# Redesigning a minibinder against a bacterial UBP-type domain-containing protein

A tryptophan lies exposed on one face of this target, a UBP-type domain-containing protein from bacteria, and a binder for this site has to cover it. Around it are other aromatic side chains, several arginines and a flexible stretch at the protein's N-terminus. The binder is a small helical protein, altered step by step. Both the structures and the binding outcomes described here are computer predictions; nothing has been measured in a laboratory.

Target sequence: MGLTQCEHVPATPAAPLSDRCEECGSGHSLRLCATCGHVGCCESQRGHGRAHALEAGHPVILSLPLSARSFTWCYEHRGYVQSPAELGAPAAKG

Starting binder sequence: SPEDIIRILMKEMRRLMEELEEKKERVKEIDEEKSENLEFLLEMVRNFIDQVENDGMNPEFVIYIAIDQIEELEELIEAVKELIRRS

A model of the two together, with the target as the first chain:
């Protein structure tokens, strides 16, 4: 079967608002908020992606940079979920 | 083979998880924020392993995620070692 479909995943994820963590400036292991485009660092750093997800109620993050290989995590499902259908298209321009 | 690569990566992930688990209580005593991040990373890795074993994920995708998680585990282990050393 494969990854769970998640009702929180938008068909087209929001564009990243930054090329680095908006809170601390980190440039690696970044997560995109699929709902609003917030960019935050992962738990191995300062966990700003998770903090945003919890504070804003936006439970879905994607790995950056966005590509066909990006993974999607949902804090409500507490697991990896099926990625948005539109994930790979913009990567060809950037 | 992809199956062999996944087996190796999963073994390494479990080894790194054990190292973090050993430090968990010490970190909790000295840095609440780091302790919380440690707990969530361990939960994410445990849930990923469960998904690999039970949900039939694409092998290439499994390998990609596992490499990312190993990098995260290694990064956090180094930060935790430094935290403990300085405490």
């Amino acid at each position: 079967m494969g990854l769970t479909q998640c009702e929180h995943v938008p068909a087209t994820p929001a564009a990243p608002l930054s090329d680095r963590c908006e809170e601390c400036g980190s440039g690696h292991s970044l997560r995109l908020c699929a709902t609003c485009g917030h960019v935050g660092c992962c738990e191995s750093q300062r966990g700003h992606g998770r903090a945003h997800a919890l504070e804003a109620g936006h439970p879905v993050i994607l790995s950056l940079p966005l590509s066909a290989r990006s993974f999607t995590w949902c804090y409500e499902h507490r697991g990896y979920v099926q990625s948005p259908a539109e994930l790979g298209a913009p990567a060809a321009k950037g | 083979s992809p199956e062999d690569i996944i087996r190796i990566l999963m073994k390494e992930m479990r080894r790194l998880m054990e190292e973090l688990e050993e430090k968990k209580e010490r970190v909790k005593e000295i840095d609440e924020e780091k302790s919380e991040n440690l707990e969530f990373l361990l939960e994410m890795v445990r849930n990923f392993i469960d998904q690999v074993e039970n949900d039939g994920m694409n092998p290439e995708f499994v390998i990609y995620i596992a490499i990312d998680q190993i990098e995260e585990l290694e990064e956090l282990i180094e930060a935790v070692k430094e935290l403990i050393r300085r405490s």

The tryptophan is W73 of the target. Its strand neighbours include F71, R78 and Y80, while R31 and R50 add positive charge nearby. The binder meets this surface with its second and third helices and the loop between them. In the starting model, binder M44 rests against W73, binder I65 sits over F71 and Y80, and binder E36 pairs with the positive charge of R50. Each variant below is compared with the parent sequence, meaning the best design reached by that point. Both chains have a glutamate at position 43, so the text always says which is meant.

Variant 1. The replacements are E33→W + M44→Q, both on the binder's second helix. The pair is predicted to bind more weakly than the parent sequence, which stays in place. E33 had only slight contact with target R46; W33 hydrogen-bonds to the backbone of R46 and lies against R50 and A51. M44 rested on W73, and Q44 stays there while adding a hydrogen bond to Y80. The new contacts look favorable, so they do not explain the loss. One possible reason is that a polar glutamine suits the face of a tryptophan less well than methionine does, but the two replacements were not tested apart.

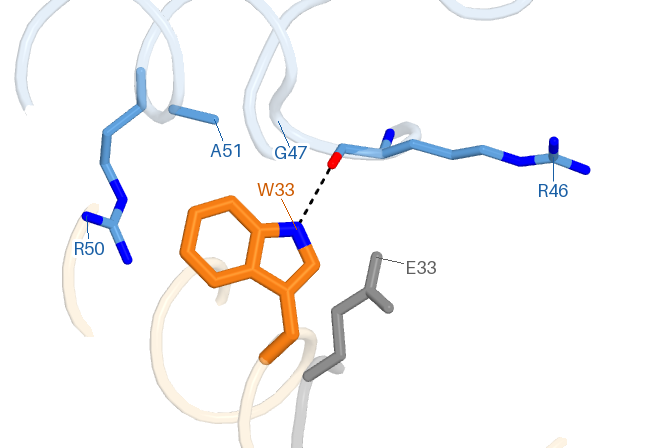
Binder E33→W beside target R46, G47, R50 and A51, with the old side chain in gray, the new one in orange and the target's residues in blue. Here and below, any dashes link polar atoms that lie close in one sampled model; the text counts only contacts that most of the models share.

Variant 2. Next come E75→I + L76→F, near the end of the third helix. This variant is disfavored by the calculation, and the parent sequence is kept. E75 hydrogen-bonded to target H28 and S44, whereas I75 keeps only a slight contact with S44. At the neighbouring position, F76 covers S44 much as L76 did. The likely cost is the lost hydrogen bonding, since isoleucine's side chain is a plain hydrocarbon, though the pairing leaves the blame unassigned.

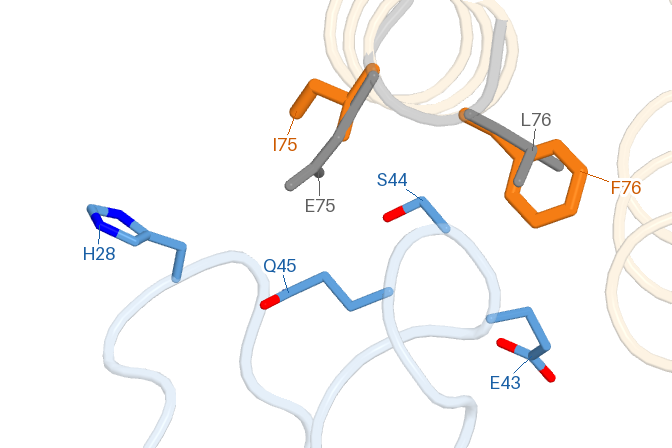
Binder E75→I and L76→F near target H28, E43, S44 and Q45.

Variant 3. Here I65→F + L76→H alter two positions on the third helix. Predicted affinity is lower, so the parent sequence does not change. F65 still touches F71 and Y80, as I65 did, and H76 adds a hydrogen bond to the backbone of S44. Elsewhere, however, the salt bridge between binder D68 and target R31 disappears. Losing that charge pair may account for the result, but these two replacements together cannot show which one matters.

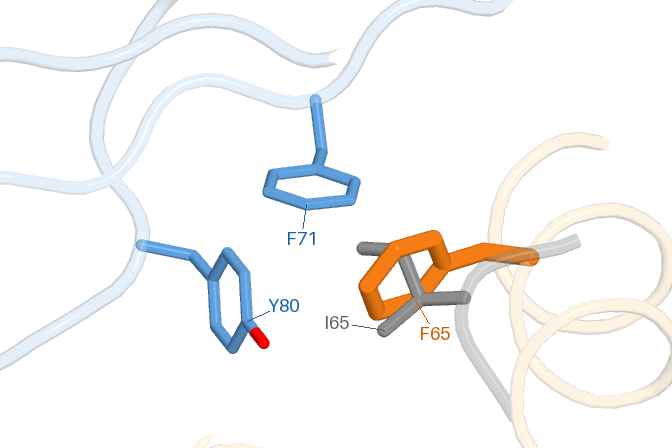
Binder I65→F against target F71 and Y80.

Variant 4. E43→Y + F48→I changes two second-helix residues that face the target's strands. The combination is predicted to weaken binding, and the parent sequence remains. Binder E43 formed a salt bridge with R78; Y43 instead lies against W73 and R78. I48 keeps its place on Y80, but nearby Q51 no longer rests against G79 and Y80. Tyrosine cannot supply the negative charge that paired with R78, which may be part of the cost. The share due to each replacement is unknown.

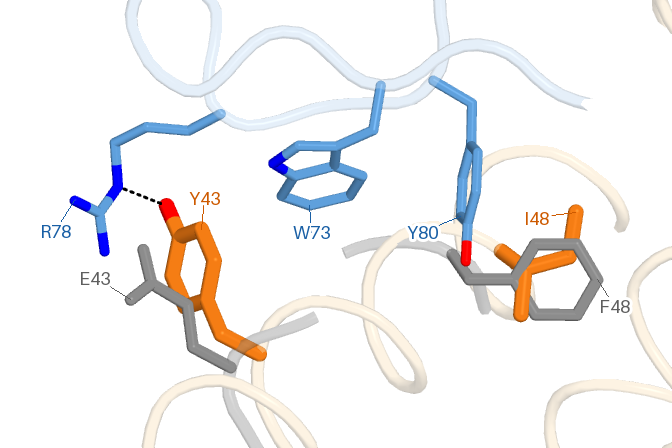
Binder E43→Y and F48→I near target W73, R78 and Y80.

Variant 5. F61→D is a single replacement on the third helix. The calculation sees essentially no change, and the parent sequence is retained. F61 lay against L3, S70 and F71 of the target, while D61 has no lasting contact. Giving up an aromatic side chain's contacts would normally be expected to cost something. That it does not suggests those contacts contributed little here.

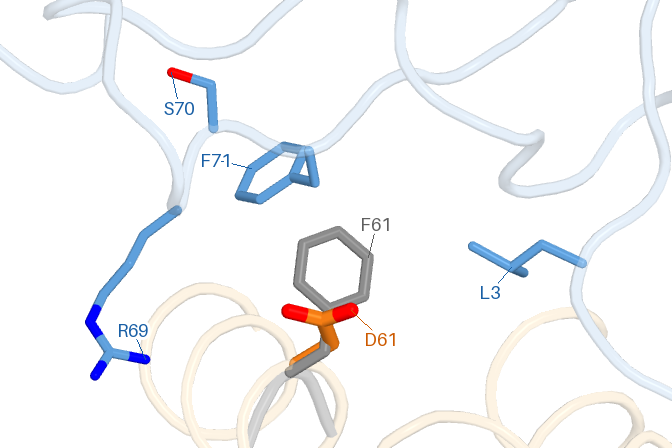
Binder F61→D near target L3, R69, S70 and F71.

Variant 6. N37→R places a long, positively charged side chain on the second helix. It is predicted to bind more tightly and becomes the new parent sequence. N37 rested on target E43. R37 hydrogen-bonds to the backbone of target E43 and Q45 and lies along R46. Binder E72, which had sat close to the like charge of target E43, now hydrogen-bonds to the backbone of S44 instead. Arginine's length and several hydrogen-bonding groups probably help it serve two backbone sites at once.

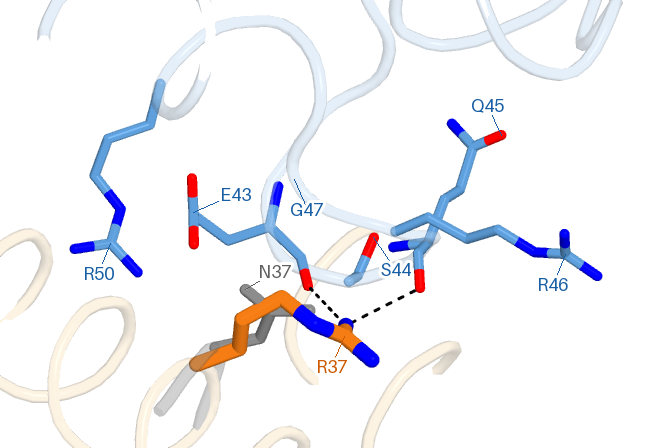
Binder N37→R among target E43, S44, Q45, R46, G47 and R50.

Variant 7. E33→R + Y64→R adds two more arginines, one on each of the two helices. Predicted affinity is about level with that of the parent sequence, which is kept. R33 finds no stable partner, and E33 had little contact to lose. R64 lies against R69 and F71, just as Y64 did. The hydrogen bond from binder E72 to the backbone of S44 is lost. The preserved contacts at position 64 fit a neutral result, although opposing effects could also be cancelling out.

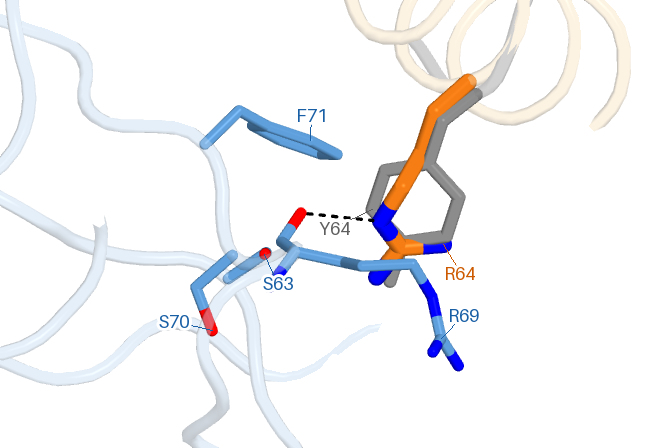
Binder Y64→R near target S63, R69, S70 and F71.

Variant 8. E72→R reverses the charge at a third-helix position. The variant is predicted to bind more weakly, and the parent sequence stands. E72 formed a salt bridge with R31, touched C42 and S44, and hydrogen-bonded to the backbone of target E43 and S44. R72 still touches C42 and S44 and gains a hydrogen bond to S29, but it now sits close to R31. Two positive charges repel, which plausibly outweighs the gain.

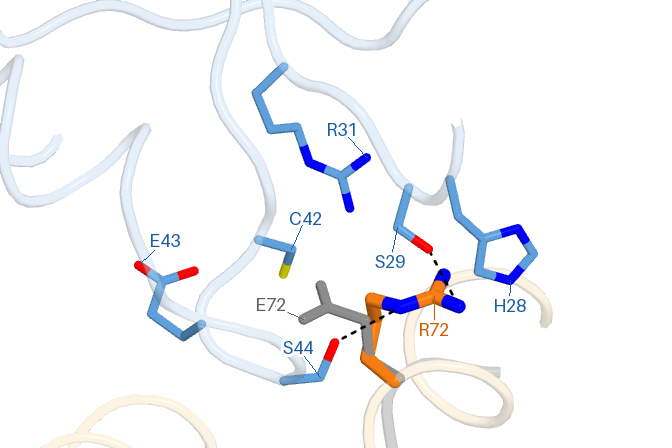
Binder E72→R near target H28, S29, R31, C42, E43 and S44.

Variant 9. I65→F returns, this time alone and on the current parent sequence. It is strongly disfavored by the calculation, so nothing is carried forward. The new phenylalanine still covers F71 and Y80, and binder F40 and N47 even come to rest on W73. Yet the salt bridge from binder D68 to R31 is lost again, along with contacts made by binder Q51 and Y64. A plausible reading is that the bulkier ring disturbs its neighbours, although its own contacts look sound.

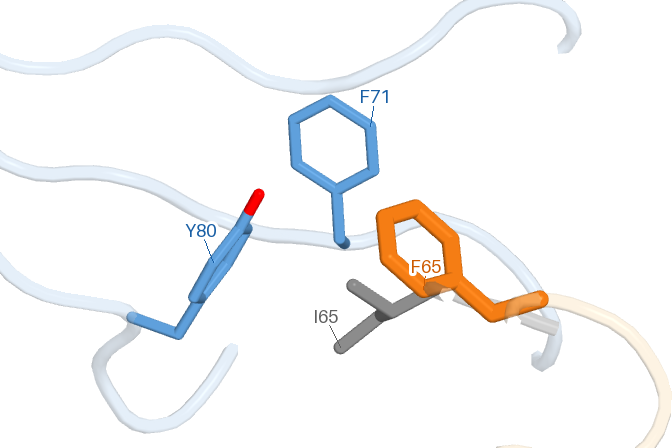
Binder I65→F, tested alone, against target F71 and Y80.

Variant 10. M57→N falls in the loop joining the second and third helices. Predicted affinity is much lower, and the parent sequence stays. M57 lay against L3 in the target's N-terminal stretch; N57 has no lasting contact there. The short, polar asparagine is probably a poor substitute for a greasy methionine beside a leucine.

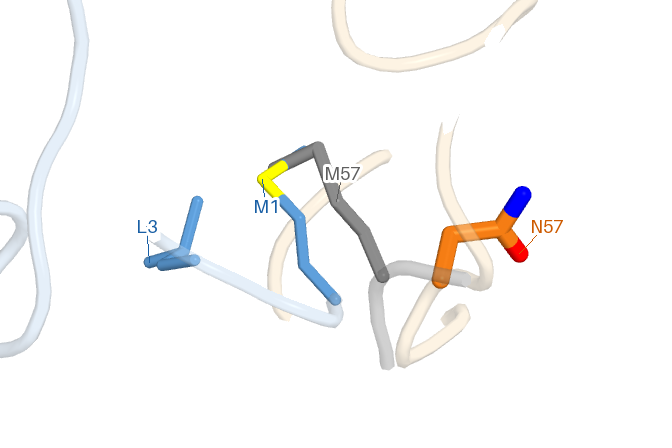
Binder M57→N near target M1 and L3.

Variant 11. E43→D keeps the binder's negative charge at position 43 but shortens the side chain. This replacement is predicted to weaken binding, leaving the parent sequence unchanged. Both E43 and D43 form a salt bridge with target R78, so the listed contacts do not explain the drop. The shorter reach of aspartate may make for a less comfortable fit.

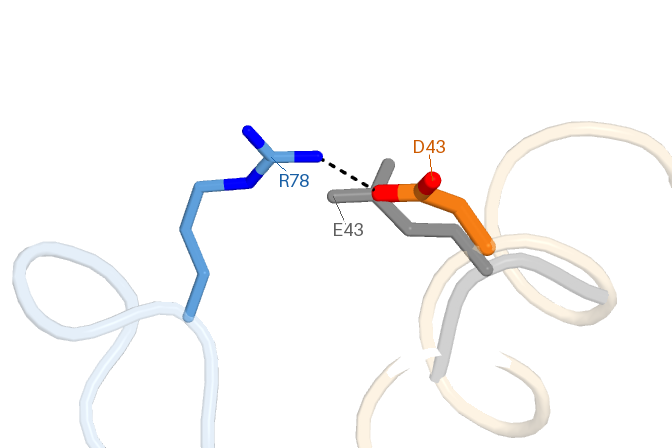
Binder E43→D facing target R78.

Variant 12. M57→E tests the loop position again, now with a charged side chain. The calculation disfavors it by a wide margin, and the parent sequence is retained. In place of M57's contact with L3, E57 only grazes M1, G2 and L3. Binder E72 also loses its hydrogen bond to the backbone of S44. As with asparagine, the likely problem is a polar group where a hydrophobic one had met a leucine.

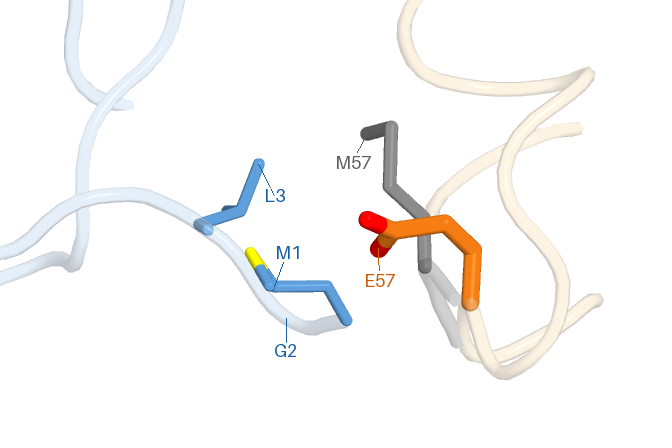
Binder M57→E near target M1, G2 and L3.

Variant 13. G56→Q + F61→Q alters the loop and the start of the third helix. Together they are predicted to strengthen binding, and the pair is carried forward into a new parent sequence. G56 had slight contact with M1 and G2, whereas Q56 forms a backbone-to-backbone hydrogen bond with L3. F61 was already making only light contact with the target, and Q61 does little more than graze L3. Binder M57 now also reaches Y80. The firmer hold around L3 may explain the gain, but how much each replacement contributes is unresolved.

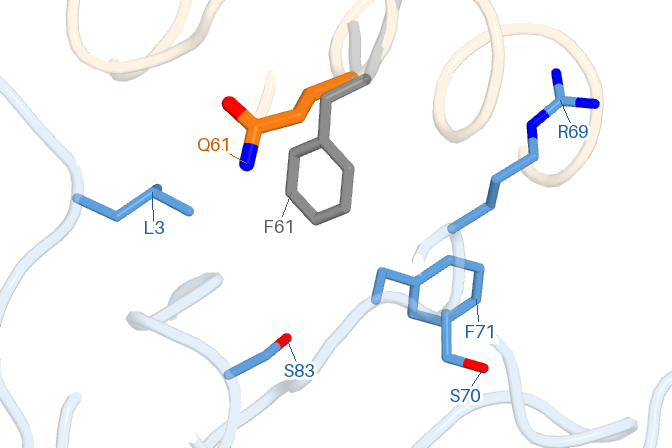
Binder F61→Q near target L3, R69, S70, F71 and S83.

Variant 14. R37→N restores the starting residue at position 37 within the current parent sequence. It is predicted to bind more weakly, so R37 stays. N37 is not idle: it touches target E43 and hydrogen-bonds to R50 and to the backbone of R46, while binder E33 pairs with R46. But binder E72 loses its hydrogen bonds to the backbone of target E43 and S44, and again sits near the like charge of target E43. That less favorable setting for E72 may outweigh the new contacts.

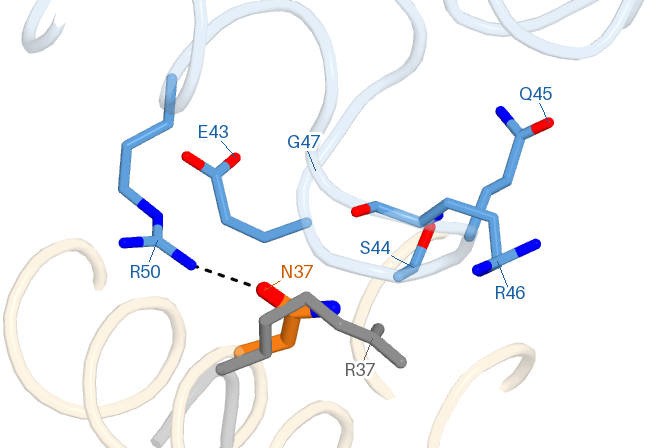
Binder R37→N among target E43, S44, Q45, R46, G47 and R50.

Variant 15. F40→Y adds a single hydroxyl group to a second-helix aromatic. Predicted affinity is practically unchanged, and the parent sequence is kept. Both F40 and Y40 lie against target E43, R50 and Y75. With the ring and its contacts preserved, a neutral result is easy to accept.

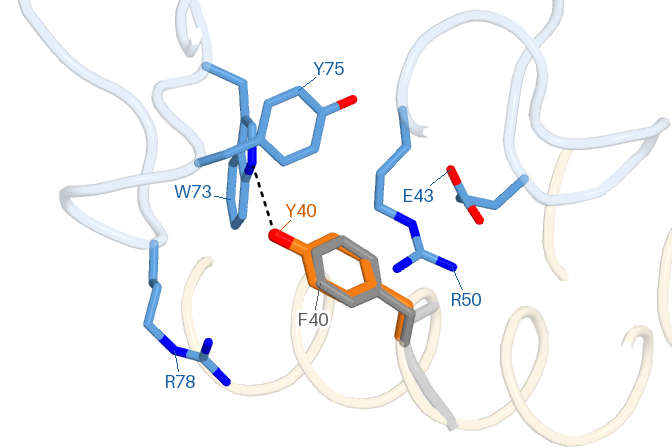
Binder F40→Y near target E43, R50, W73, Y75 and R78.

Variant 16. N47→D exchanges an amide for an acid of nearly the same size. The variant is predicted to bind far more weakly, and the parent sequence remains. N47 hydrogen-bonded to the backbone of R78; D47 has only faint contact with W73 and R78. Binder E72 also loses its hydrogen bonds to the backbone of target E43 and S44. Negative charge near an arginine might have seemed helpful, but losing the amide's hydrogen bond probably costs more.

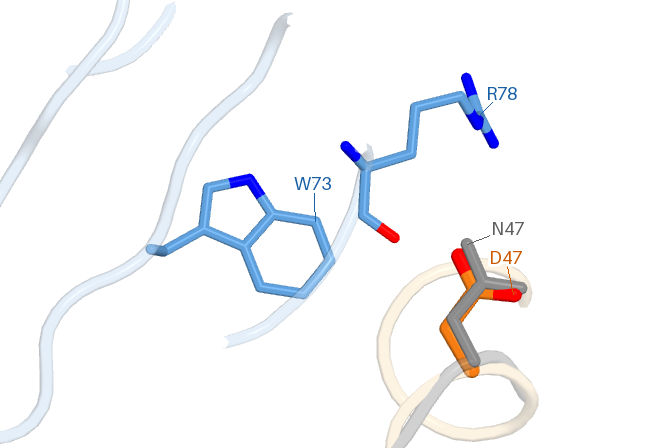
Binder N47→D near target W73 and R78.

Variant 17. R37→K + Y64→Q changes one residue on each helix. Predicted affinity falls sharply, and the parent sequence is not replaced. K37 still lies along R46 but lacks R37's hydrogen bonds to the backbone of target E43 and Q45. Q64 hydrogen-bonds to the backbone of R69 and stays beside that residue, but loses contact with F71. Lysine keeps the positive charge, so charge alone may not be what makes arginine useful. Still, the two replacements cannot be separated.

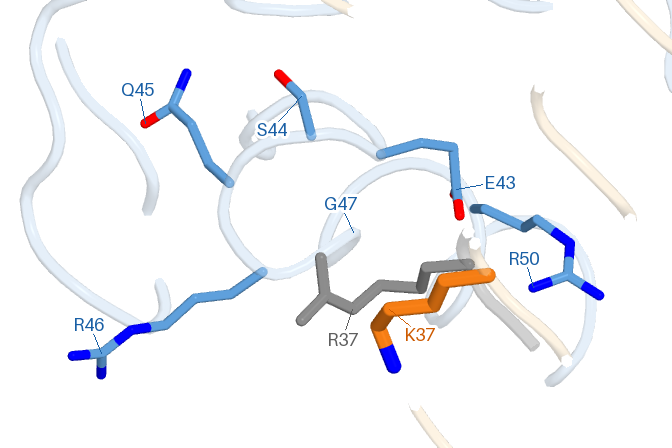
Binder R37→K among target E43, S44, Q45, R46, G47 and R50.

Variant 18. R37→V puts a short hydrophobic side chain at the same position. The calculation strongly disfavors it, and R37 is kept. V37 has only slight contact with target E43 and none of the arginine's hydrogen bonds. Binder E36 also loses its salt bridge with R50, and binder L76 its contact with S44. Valine's side chain has no group that could bond to the exposed backbone, a likely source of the loss.

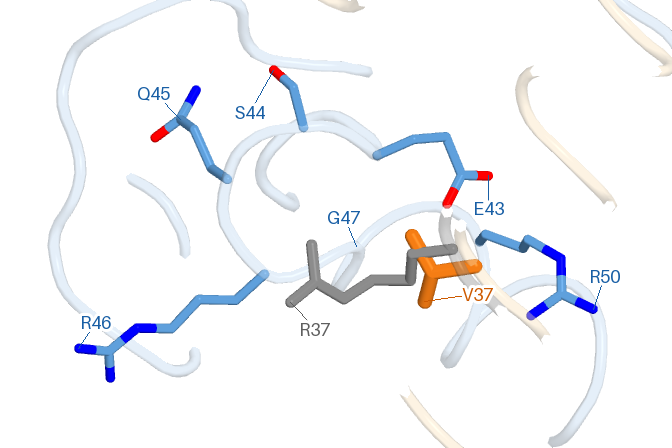
Binder R37→V among target E43, S44, Q45, R46, G47 and R50.

Variant 19. E43→M replaces the binder's charged residue at position 43 with a flexible hydrophobic one. It is predicted to bind more tightly and becomes the parent sequence. The salt bridge between binder E43 and target R78 is gone, and M43 lies against W73 instead. Hydrophobic contact with the tryptophan may be worth more here than the charge pair. Tyrosine also reached W73 in a weaker variant, but it came with a change at F48, so the two cases are not directly comparable.

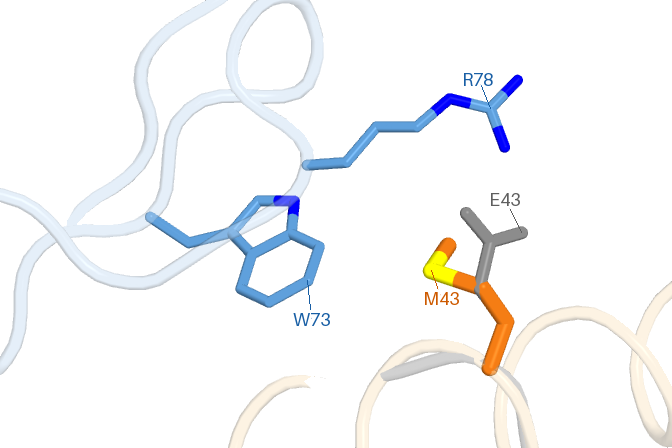
Binder E43→M near target W73 and R78.

The last parent sequence is the best design overall, and its predicted binding is far stronger than that of the starting binder. It carries N37→R, E43→M, G56→Q and F61→Q.

Final binder sequence: SPEDIIRILMKEMRRLMEELEEKKERVKEIDEEKSERLEFLLMMVRNFIDQVENDQMNPEQVIYIAIDQIEELEELIEAVKELIRRS

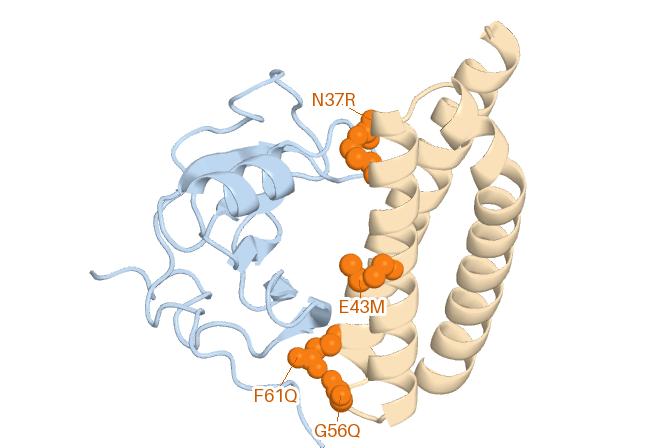
The whole final complex, with the target in pale blue, the binder in pale orange and the side chains that differ from the start as orange spheres.

What this target wants, as far as the predictions show, is a hydrophobic core framed by well-placed polar contacts. Around W73, they favor methionine at binder position 43 over glutamate or aspartate, with M44 alongside. Over F71 and Y80, isoleucine at 65 is preferred; phenylalanine there lowered predicted affinity both alone and in a pair. At loop position 57, methionine suits L3, and polar or charged substitutes should be avoided.

The polar positions are just as particular. Position 37 favors arginine, which reaches the backbone of target E43 and Q45; asparagine and valine both did worse, as did lysine in a pair. Asparagine at 47 should keep its hydrogen bond to the backbone of R78, and aspartate is a poor stand-in. Near R31, position 72 calls for a negative charge, not a positive one. Binder D68 and E36 also form salt bridges, with R31 and R50, but neither was replaced, so their importance is only inferred.

Other positions are more forgiving or less settled. Position 40 accepts phenylalanine or tyrosine. Position 61 does not need its phenylalanine, while the separate value of glutamine at 56 is unknown. E75 is probably worth keeping for its hydrogen bonds to H28 and S44, though it was changed only together with L76. The broader lesson is to check more than the replaced residue's own contacts: several variants kept those and still lost predicted affinity, sometimes as neighbouring interactions disappeared.